Target, a histidine kinase from Chitinophagaceae (possibly a single domain of it): MKSLSITLPATPTIAPTGTTNNVSLYQLVDQLMNSFIPLAVNQHSFIINDVKETFQLHADEQVLAFVIGNLLNNAINCSHNACIRIEAESKPEGVQIRVRNNASNYYSTIAHGFSEVVAAARSLGGHINIYNQRHEGTVITFSMAA

Starting design, a minibinder of 63 residues: MEELIKEVLEVFEERIELAKENGPEDAEYLKNPKELMEEFKKKPKQYLSQLLVHKKAFRALNN

This is the structural model for those sequences.
């Protein structure tokens, strides 16, 4: 038998076994942003990591990176001349990670092609909510139990 | 260092001013560049490196 049924550990979209450990969310987001800032600038936008430097959570890092990376990718691709901000909050009921921008059309594009990201979020024991607020634009929230 | 921070913030201010013409009417971040700049100035350690990466990417785009 191969090392896995389909080379599973080498794929970032597949949850490796035994990797549910403490993750520095700040560092994870910072690493993702290195790949996304050039894309944002091509849309005349910028991305700001507002996650606290000490923020940690228990999760499968690969699946978490997939979820967050897709939230950022969608925010960038649906925005023009925008400030995209990502932040996180720890609450008694769990962790919330929010991606927000100022573009009202962000909501409709996300609804069109987001099913794989929703499935990944559910595999972490979480869910994704999308809502539009007048003063904050569109906010996408990924919530998961602590 | 202070001159570099000022230059980076001016690039952001310029992009925010341009975005006002194209953003949603109530998009507070893009219509209040002074507020955004003051926020970044309050925590330069957190924001400076991120702003510098953006500045480099903007200049490569416009070369």
């Amino acid at each position: 038998m191969k090392s896995l049924s389909i080379t599973l550990p080498a794929t970032p979209t597949i949850a490796p076994t035994g990797t549910t450990n403490n993750v520095s969310l700040y560092q994870l987001v910072d690493q993702l942003m290195n790949s996304f800032i050039p894309l944002a600038v091509n849309q005349h936008s910028f991305i700001i990591n507002d996650v606290k430097e000490t923020f940690q959570l228990h999760a499968d890092e690969q699946v978490l990176a997939f979820v967050i990376g897709n939230l950022l990718n969608n925010a960038i691709n649906c925005s023009h001349n925008a400030c995209i901000r990502i932040e996180a909050e720890s609450k008694p009921e769990g962790v919330q990670i929010r991606v927000r921008n100022n573009a009202s059309n962000y909501y409709s594009t996300i609804a069109h092609g987001f099913s794989e990201v929703v499935a990944a979020a559910r595999s972490l024991g979480g869910h994704i909510n999308i809502y539009n607020q007048r003063h904050e634009g569109t906010v996408i929230t990924f919530s998961m139990a602590a | 260092m202070e001159e570099l921070i000022k230059e980076v913030l001016e690039v952001f201010e310029e992009r925010i001013e341009l975005a006002k013409e194209n953003g949603p009417e109530d998009a507070e971040y893009l219509k209040n560049p002074k507020e955004l700049m003051e926020e970044f100035k309050k925590k330069p350690k957190q924001y400076l490196s991120q702003l510098l990466v953006h500045k480099k990417a903007f200049r490569a785009l416009n070369n």

The site spans a target helix bearing Asp30, Met33, Asn34, Ile37 and Val41, a strand bearing Phe46, Ile47 and Ile48, and nearby polar residues including His44, Asp50, Asn81 and Arg85. The binder's third helix lies against the target helix and strand, while its first and second helices reach the strand and its surroundings.

All structures and binding effects described here are computed, not measured in a laboratory. Each variant makes one change to the working design, meaning the best so far, and is compared with it.

Would the F12Y variant hurt the binder's grip on the target?

Result: No, binding is predicted to hold steady. In the binder's first helix, Phe12 rests against target Phe46, and tyrosine does the same. The added hydroxyl seems to offer little, and the working design keeps Phe12.

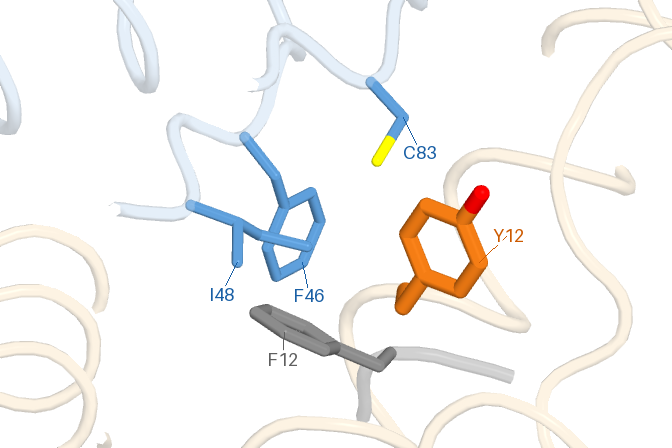
F12Y, with the old side chain in gray, the new one in orange, and target Phe46, Ile48 and Cys83 in blue. The close-ups each come from a single predicted structure, whose polar contacts are dashed; some don't hold up in repeat predictions, and the text doesn't count them.

What does H54K do to the strength of the complex?

Result: It greatly weakens the predicted complex. Binder His54, in the third helix, touches target Ile37, Phe46 and Ile47 and hydrogen-bonds to the Ile47 backbone. With lysine, the binder cannot be placed reliably. A flexible, charged chain probably cannot replace a compact ring that both fills this space and satisfies the backbone. His54 stays.

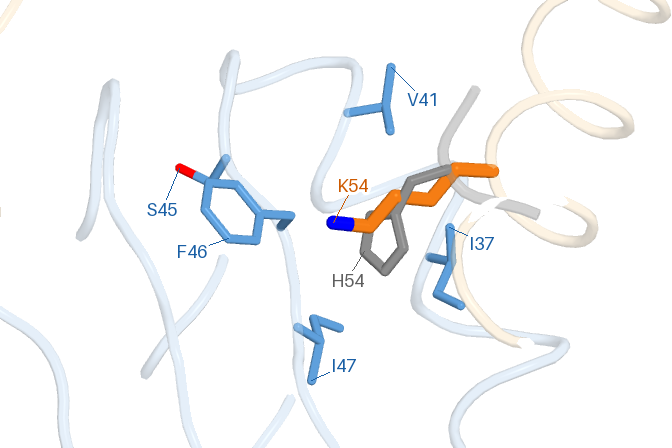
H54K laid onto the earlier pose, with target Ile37, Val41, Phe46 and Ile47.

Evaluate V53R: better binder, worse binder, or equivalent?

Result: A better binder, by prediction. Val53 in the binder's third helix contacts only target Ile37. Arginine keeps that contact and adds a salt bridge to target Asp30, plus hydrogen bonds to the Asp30 backbone and to Asn34. The pose also shifts. Arginine's long stem likely suits the hydrophobic surface while its charged tip reaches the polar residues beyond. V53R enters the working design.

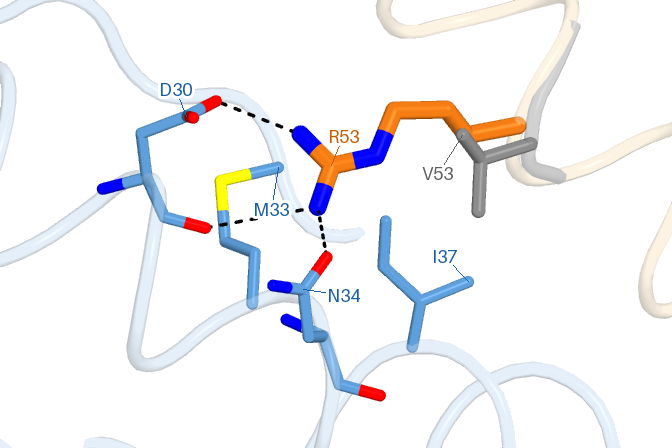
V53R beside target Asp30, Met33, Asn34 and Ile37.

Is the L61I variant a poorer binder than the working design?

Result: No, it is expected to be equivalent. Near the end of the binder's third helix, Leu61 meets target Val41 and Asn42, whereas isoleucine meets only Val41. Either hydrophobic shape appears adequate, and Leu61 is retained.

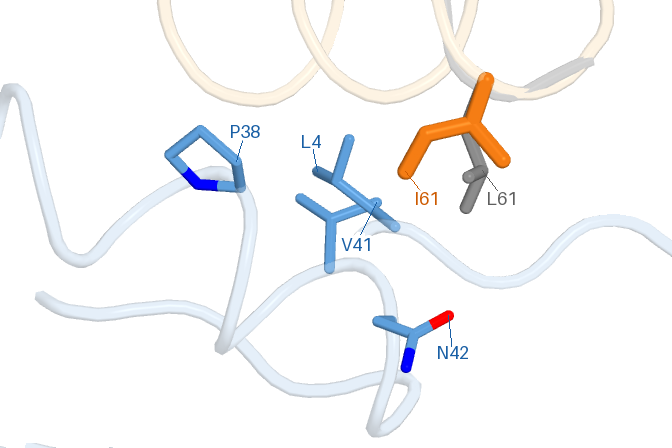
L61I with target Leu4, Pro38, Val41 and Asn42.

Would K31V loosen the binder's hold on the target?

Result: No, modelled binding stays about level. Lys31 in the binder's second helix only grazes target His135, and valine settles against target Ala82 instead. The new contact brings no evident advantage, so the change is set aside.

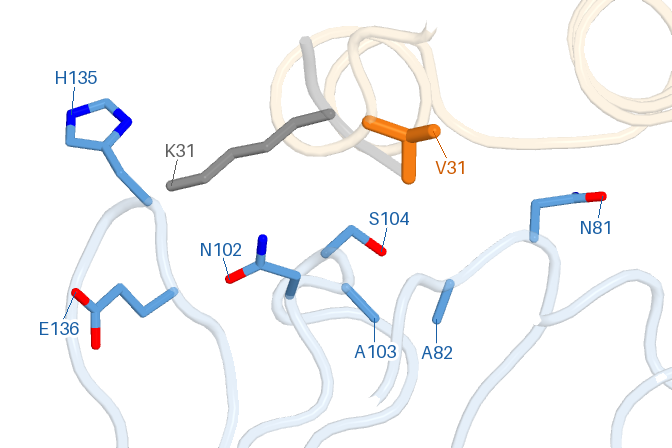
K31V near target Asn81, Ala82, Asn102 and His135.

What does Y47V do to the strength of the complex?

Result: Predicted binding falls sharply. Tyr47 in the binder's third helix lies on target Ile48 and hydrogen-bonds to Asp50 and Arg85. The valine variant has no dependable binding position, plausibly because valine lacks both the ring's reach and its hydroxyl. Tyr47 stays.

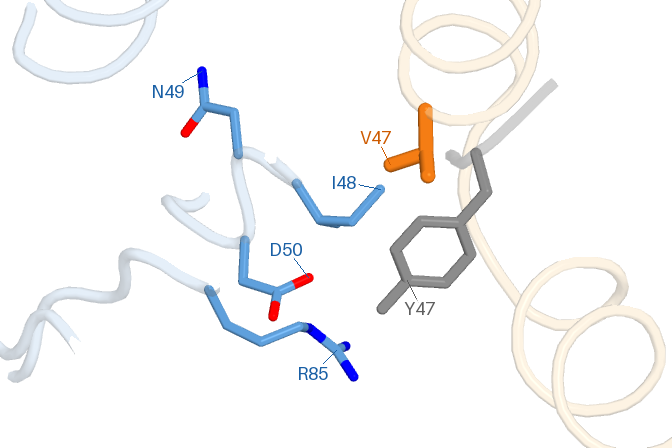
Y47V with target Ile48, Asn49, Asp50 and Arg85.

Evaluate F58Y: is binding better, worse, or equivalent?

Result: Equivalent, as computed. Phe58 in the binder's third helix leans on target Val41, and tyrosine preserves the contact. The hydroxyl seems tolerated without being useful, and the working design keeps Phe58.

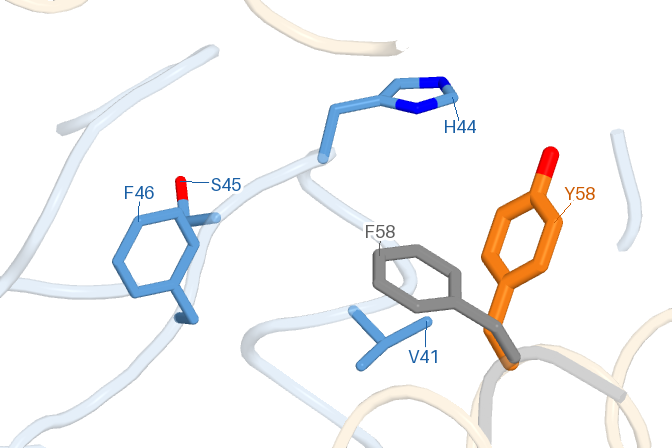
F58Y beside target Val41, His44, Ser45 and Phe46.

Does the F40E variant bind less well than the working design?

Result: Yes, it is predicted to be a far poorer binder. Phe40 in the binder's second helix sits against target Ile48, and with glutamate no convincing complex emerges. A charge in this hydrophobic setting may disturb the interface, the packing of the binder's own helices, or both. The change is dropped.

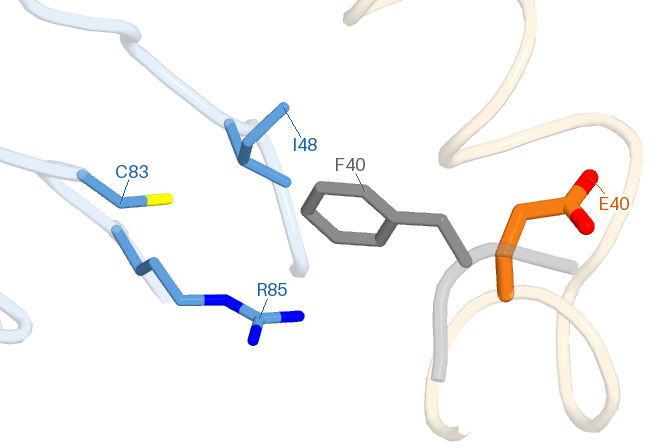
F40E laid onto the earlier pose, with target Ile48, Cys83 and Arg85.

Would the F12D variant hurt the binder's grip?

Result: No, the predicted grip is about the same. Aspartate gives up the contact between binder Phe12 and target Phe46. Elsewhere in the first helix, Leu9 now meets Phe46, and Glu10 replaces Arg15 as a hydrogen-bond partner for target His44. These adjustments may offset the missing ring. Phe12 remains.

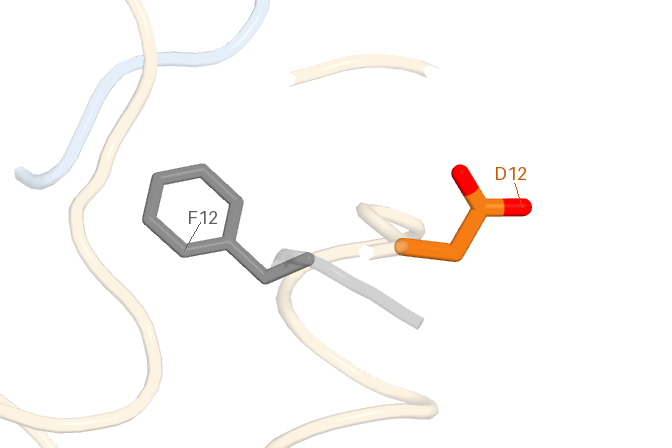
F12D, with the old binder laid onto the new pose and no target residue near enough to draw.

What does F12V do to the strength of the complex?

Result: Nothing notable is predicted. Valine also loses the contact with target Phe46, while binder Lys31 picks up one with target Asn102. Since tyrosine, aspartate and valine all fare about as well as phenylalanine, position 12 appears to bear little of the load. The working design is unchanged.

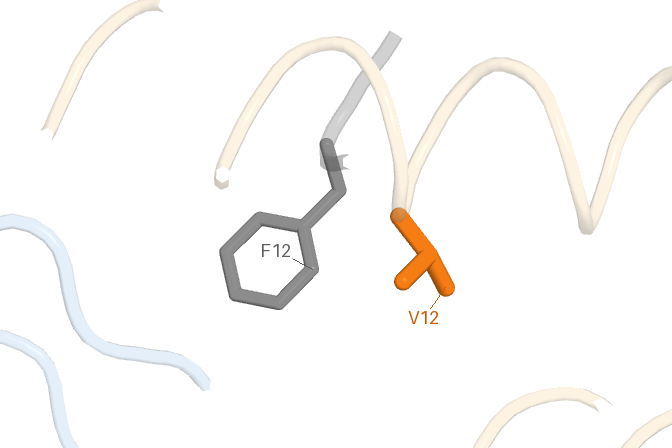
F12V, with the old binder overlaid on the new pose and no target residue within drawing range.

Evaluate R15V: better binder, worse binder, or equivalent?

Result: A much better binder, according to the prediction. Arg15 in the binder's first helix touches and hydrogen-bonds to target His44, whereas valine lies against target Phe46. The pose shifts, bringing binder Pro24 and Ala27 against target Asn81 and pairing the backbones of binder Glu28 and Asn81 in a hydrogen bond. Some contacts go, including binder Phe40 with target Ile48 and binder Tyr47 with target Arg85.

A small hydrophobic side chain probably suits the aromatic patch and lets the binder settle toward the Asn81 loop. R15V joins V53R in the working design.

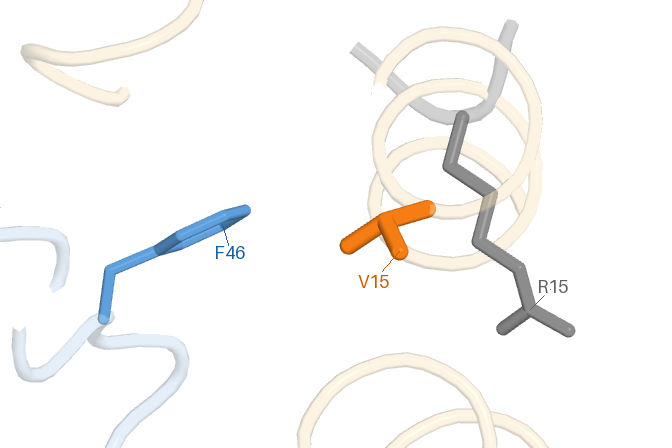
R15V and target Phe46, with the old binder laid onto the new pose.

Is the V11F variant a poorer binder than the working design?

Result: No, its expected binding is equivalent. Val11 in the binder's first helix has no lasting target contact, while phenylalanine reaches target Phe46. However, binder Val15 loses its own contact with Phe46, and target Asn81 trades binder Pro24 and Ala27 for Tyr29 and Asn32. This looks like an even exchange, and Val11 stays.

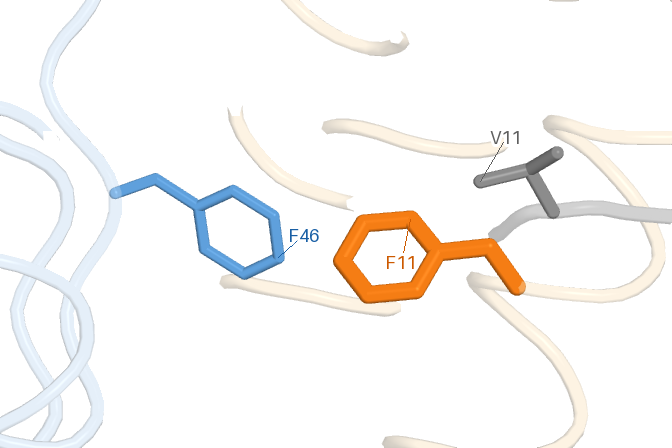
V11F and target Phe46, with the old binder overlaid on the new pose.

Would F58D loosen the binder's hold on the target?

Result: Yes, it is predicted to weaken binding severely. In the working design, binder Phe58 now touches both Val41 and Phe46 of the target. Aspartate leaves the binder's placement uncertain. Given that tyrosine is tolerated earlier, the likely problem is exchanging a large ring for a short, charged group beside hydrophobic residues. Phe58 is kept.

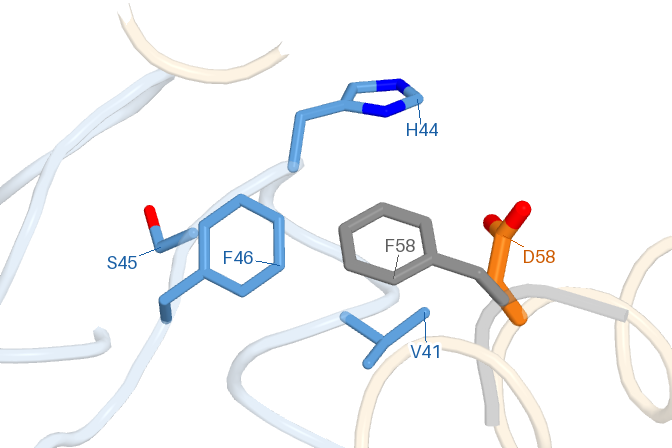
F58D with target Val41, His44, Ser45 and Phe46.

What does R53Y do to the strength of the complex?

Result: It makes the modelled complex much weaker. Tyrosine at binder position 53 still touches target Asn34 and Ile37, but arginine's salt bridge to Asp30 and its hydrogen bonds disappear, and the pose shifts. Both valine and tyrosine trail arginine, which suggests that the charged, hydrogen-bonding tip matters more than bulk. Arg53 stays.

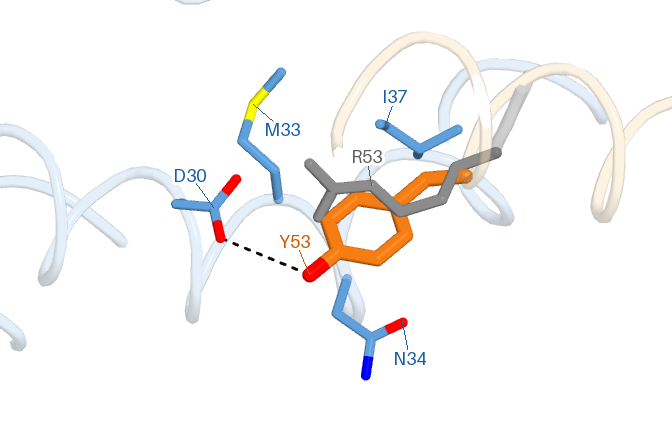
R53Y beside target Asp30, Met33, Asn34 and Ile37.

Evaluate E39Y: is binding better, worse, or equivalent?

Result: Worse, by prediction. Glu39 in the binder's second helix forms a salt bridge with target Arg85. Tyrosine instead touches and hydrogen-bonds to target Asp50, and binder Phe40 regains its contact with target Ile48. These gains apparently fail to repay the lost charge pair, so Glu39 remains.

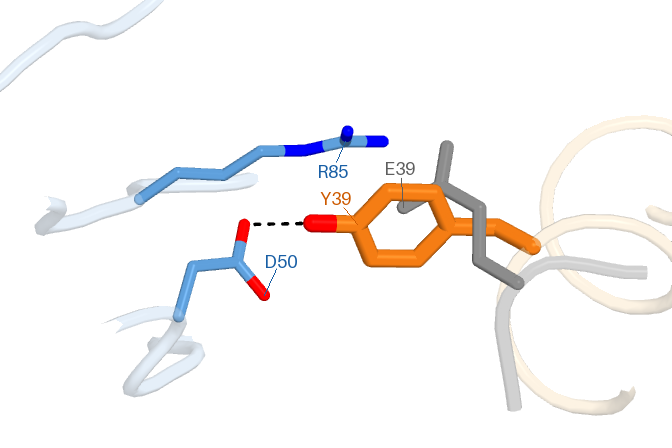
E39Y with target Asp50 and Arg85.

Does the P33A variant bind less well than the working design?

Result: No, it is predicted to bind better. Pro33 in the binder's second helix makes no consistent target contact, while alanine rests on target Phe46. Binder Asp26 gains hydrogen bonds to target His44 and Asn81. Meanwhile, binder Val15 leaves Phe46, and Pro24 and Ala27 leave Asn81. Alanine supplies the backbone NH that proline lacks, so it may help the helix sit more closely against the target. P33A is carried forward.

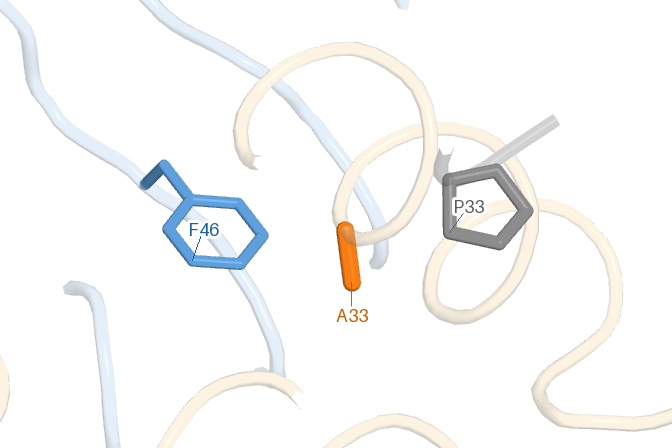
P33A and target Phe46, with the old binder laid onto the new pose.

The best design overall is R15V/P33A/V53R, which has a confidently modelled interface and is predicted to bind far better than the start.

Final sequence: MEELIKEVLEVFEEVIELAKENGPEDAEYLKNAKELMEEFKKKPKQYLSQLLRHKKAFRALNN

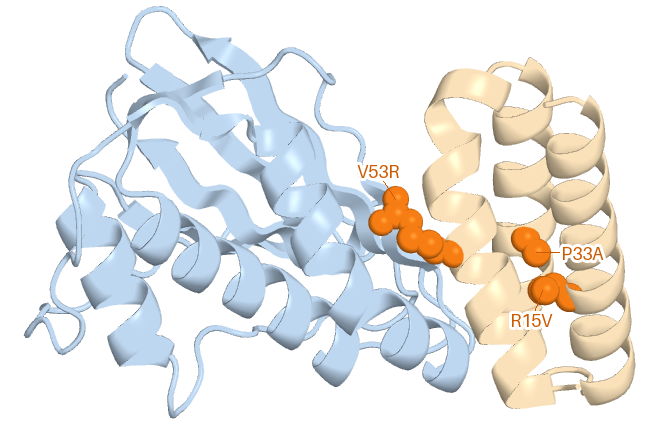
The whole final complex, with the target in pale blue, the binder in pale orange and the side chains that differ from the start as orange spheres.

For this target, the predictions favor a binder anchored by its third helix. Tyr47 supplies a ring for target Ile48 and a hydroxyl for Asp50, Arg53 carries a positive charge to target Asp30, and His54 bonds to the target Ile47 backbone. An aromatic residue at binder position 58, phenylalanine or tyrosine, covers target Val41. In the second helix, they favor an acidic Glu39 opposite target Arg85, and phenylalanine over glutamate at position 40, even though Phe40 has no steady target contact in the final complex.

Near target Phe46, the predictions prefer small nonpolar residues, valine at binder position 15 and alanine at 33, each accompanied by new contacts with the target's Asn81 loop. Binder positions 11, 12, 31 and 61 tolerate the changes tried. The choices to avoid are acidic residues at 40 or 58, valine at 47, lysine at 54, and replacements that give up the salt bridges at 39 or 53.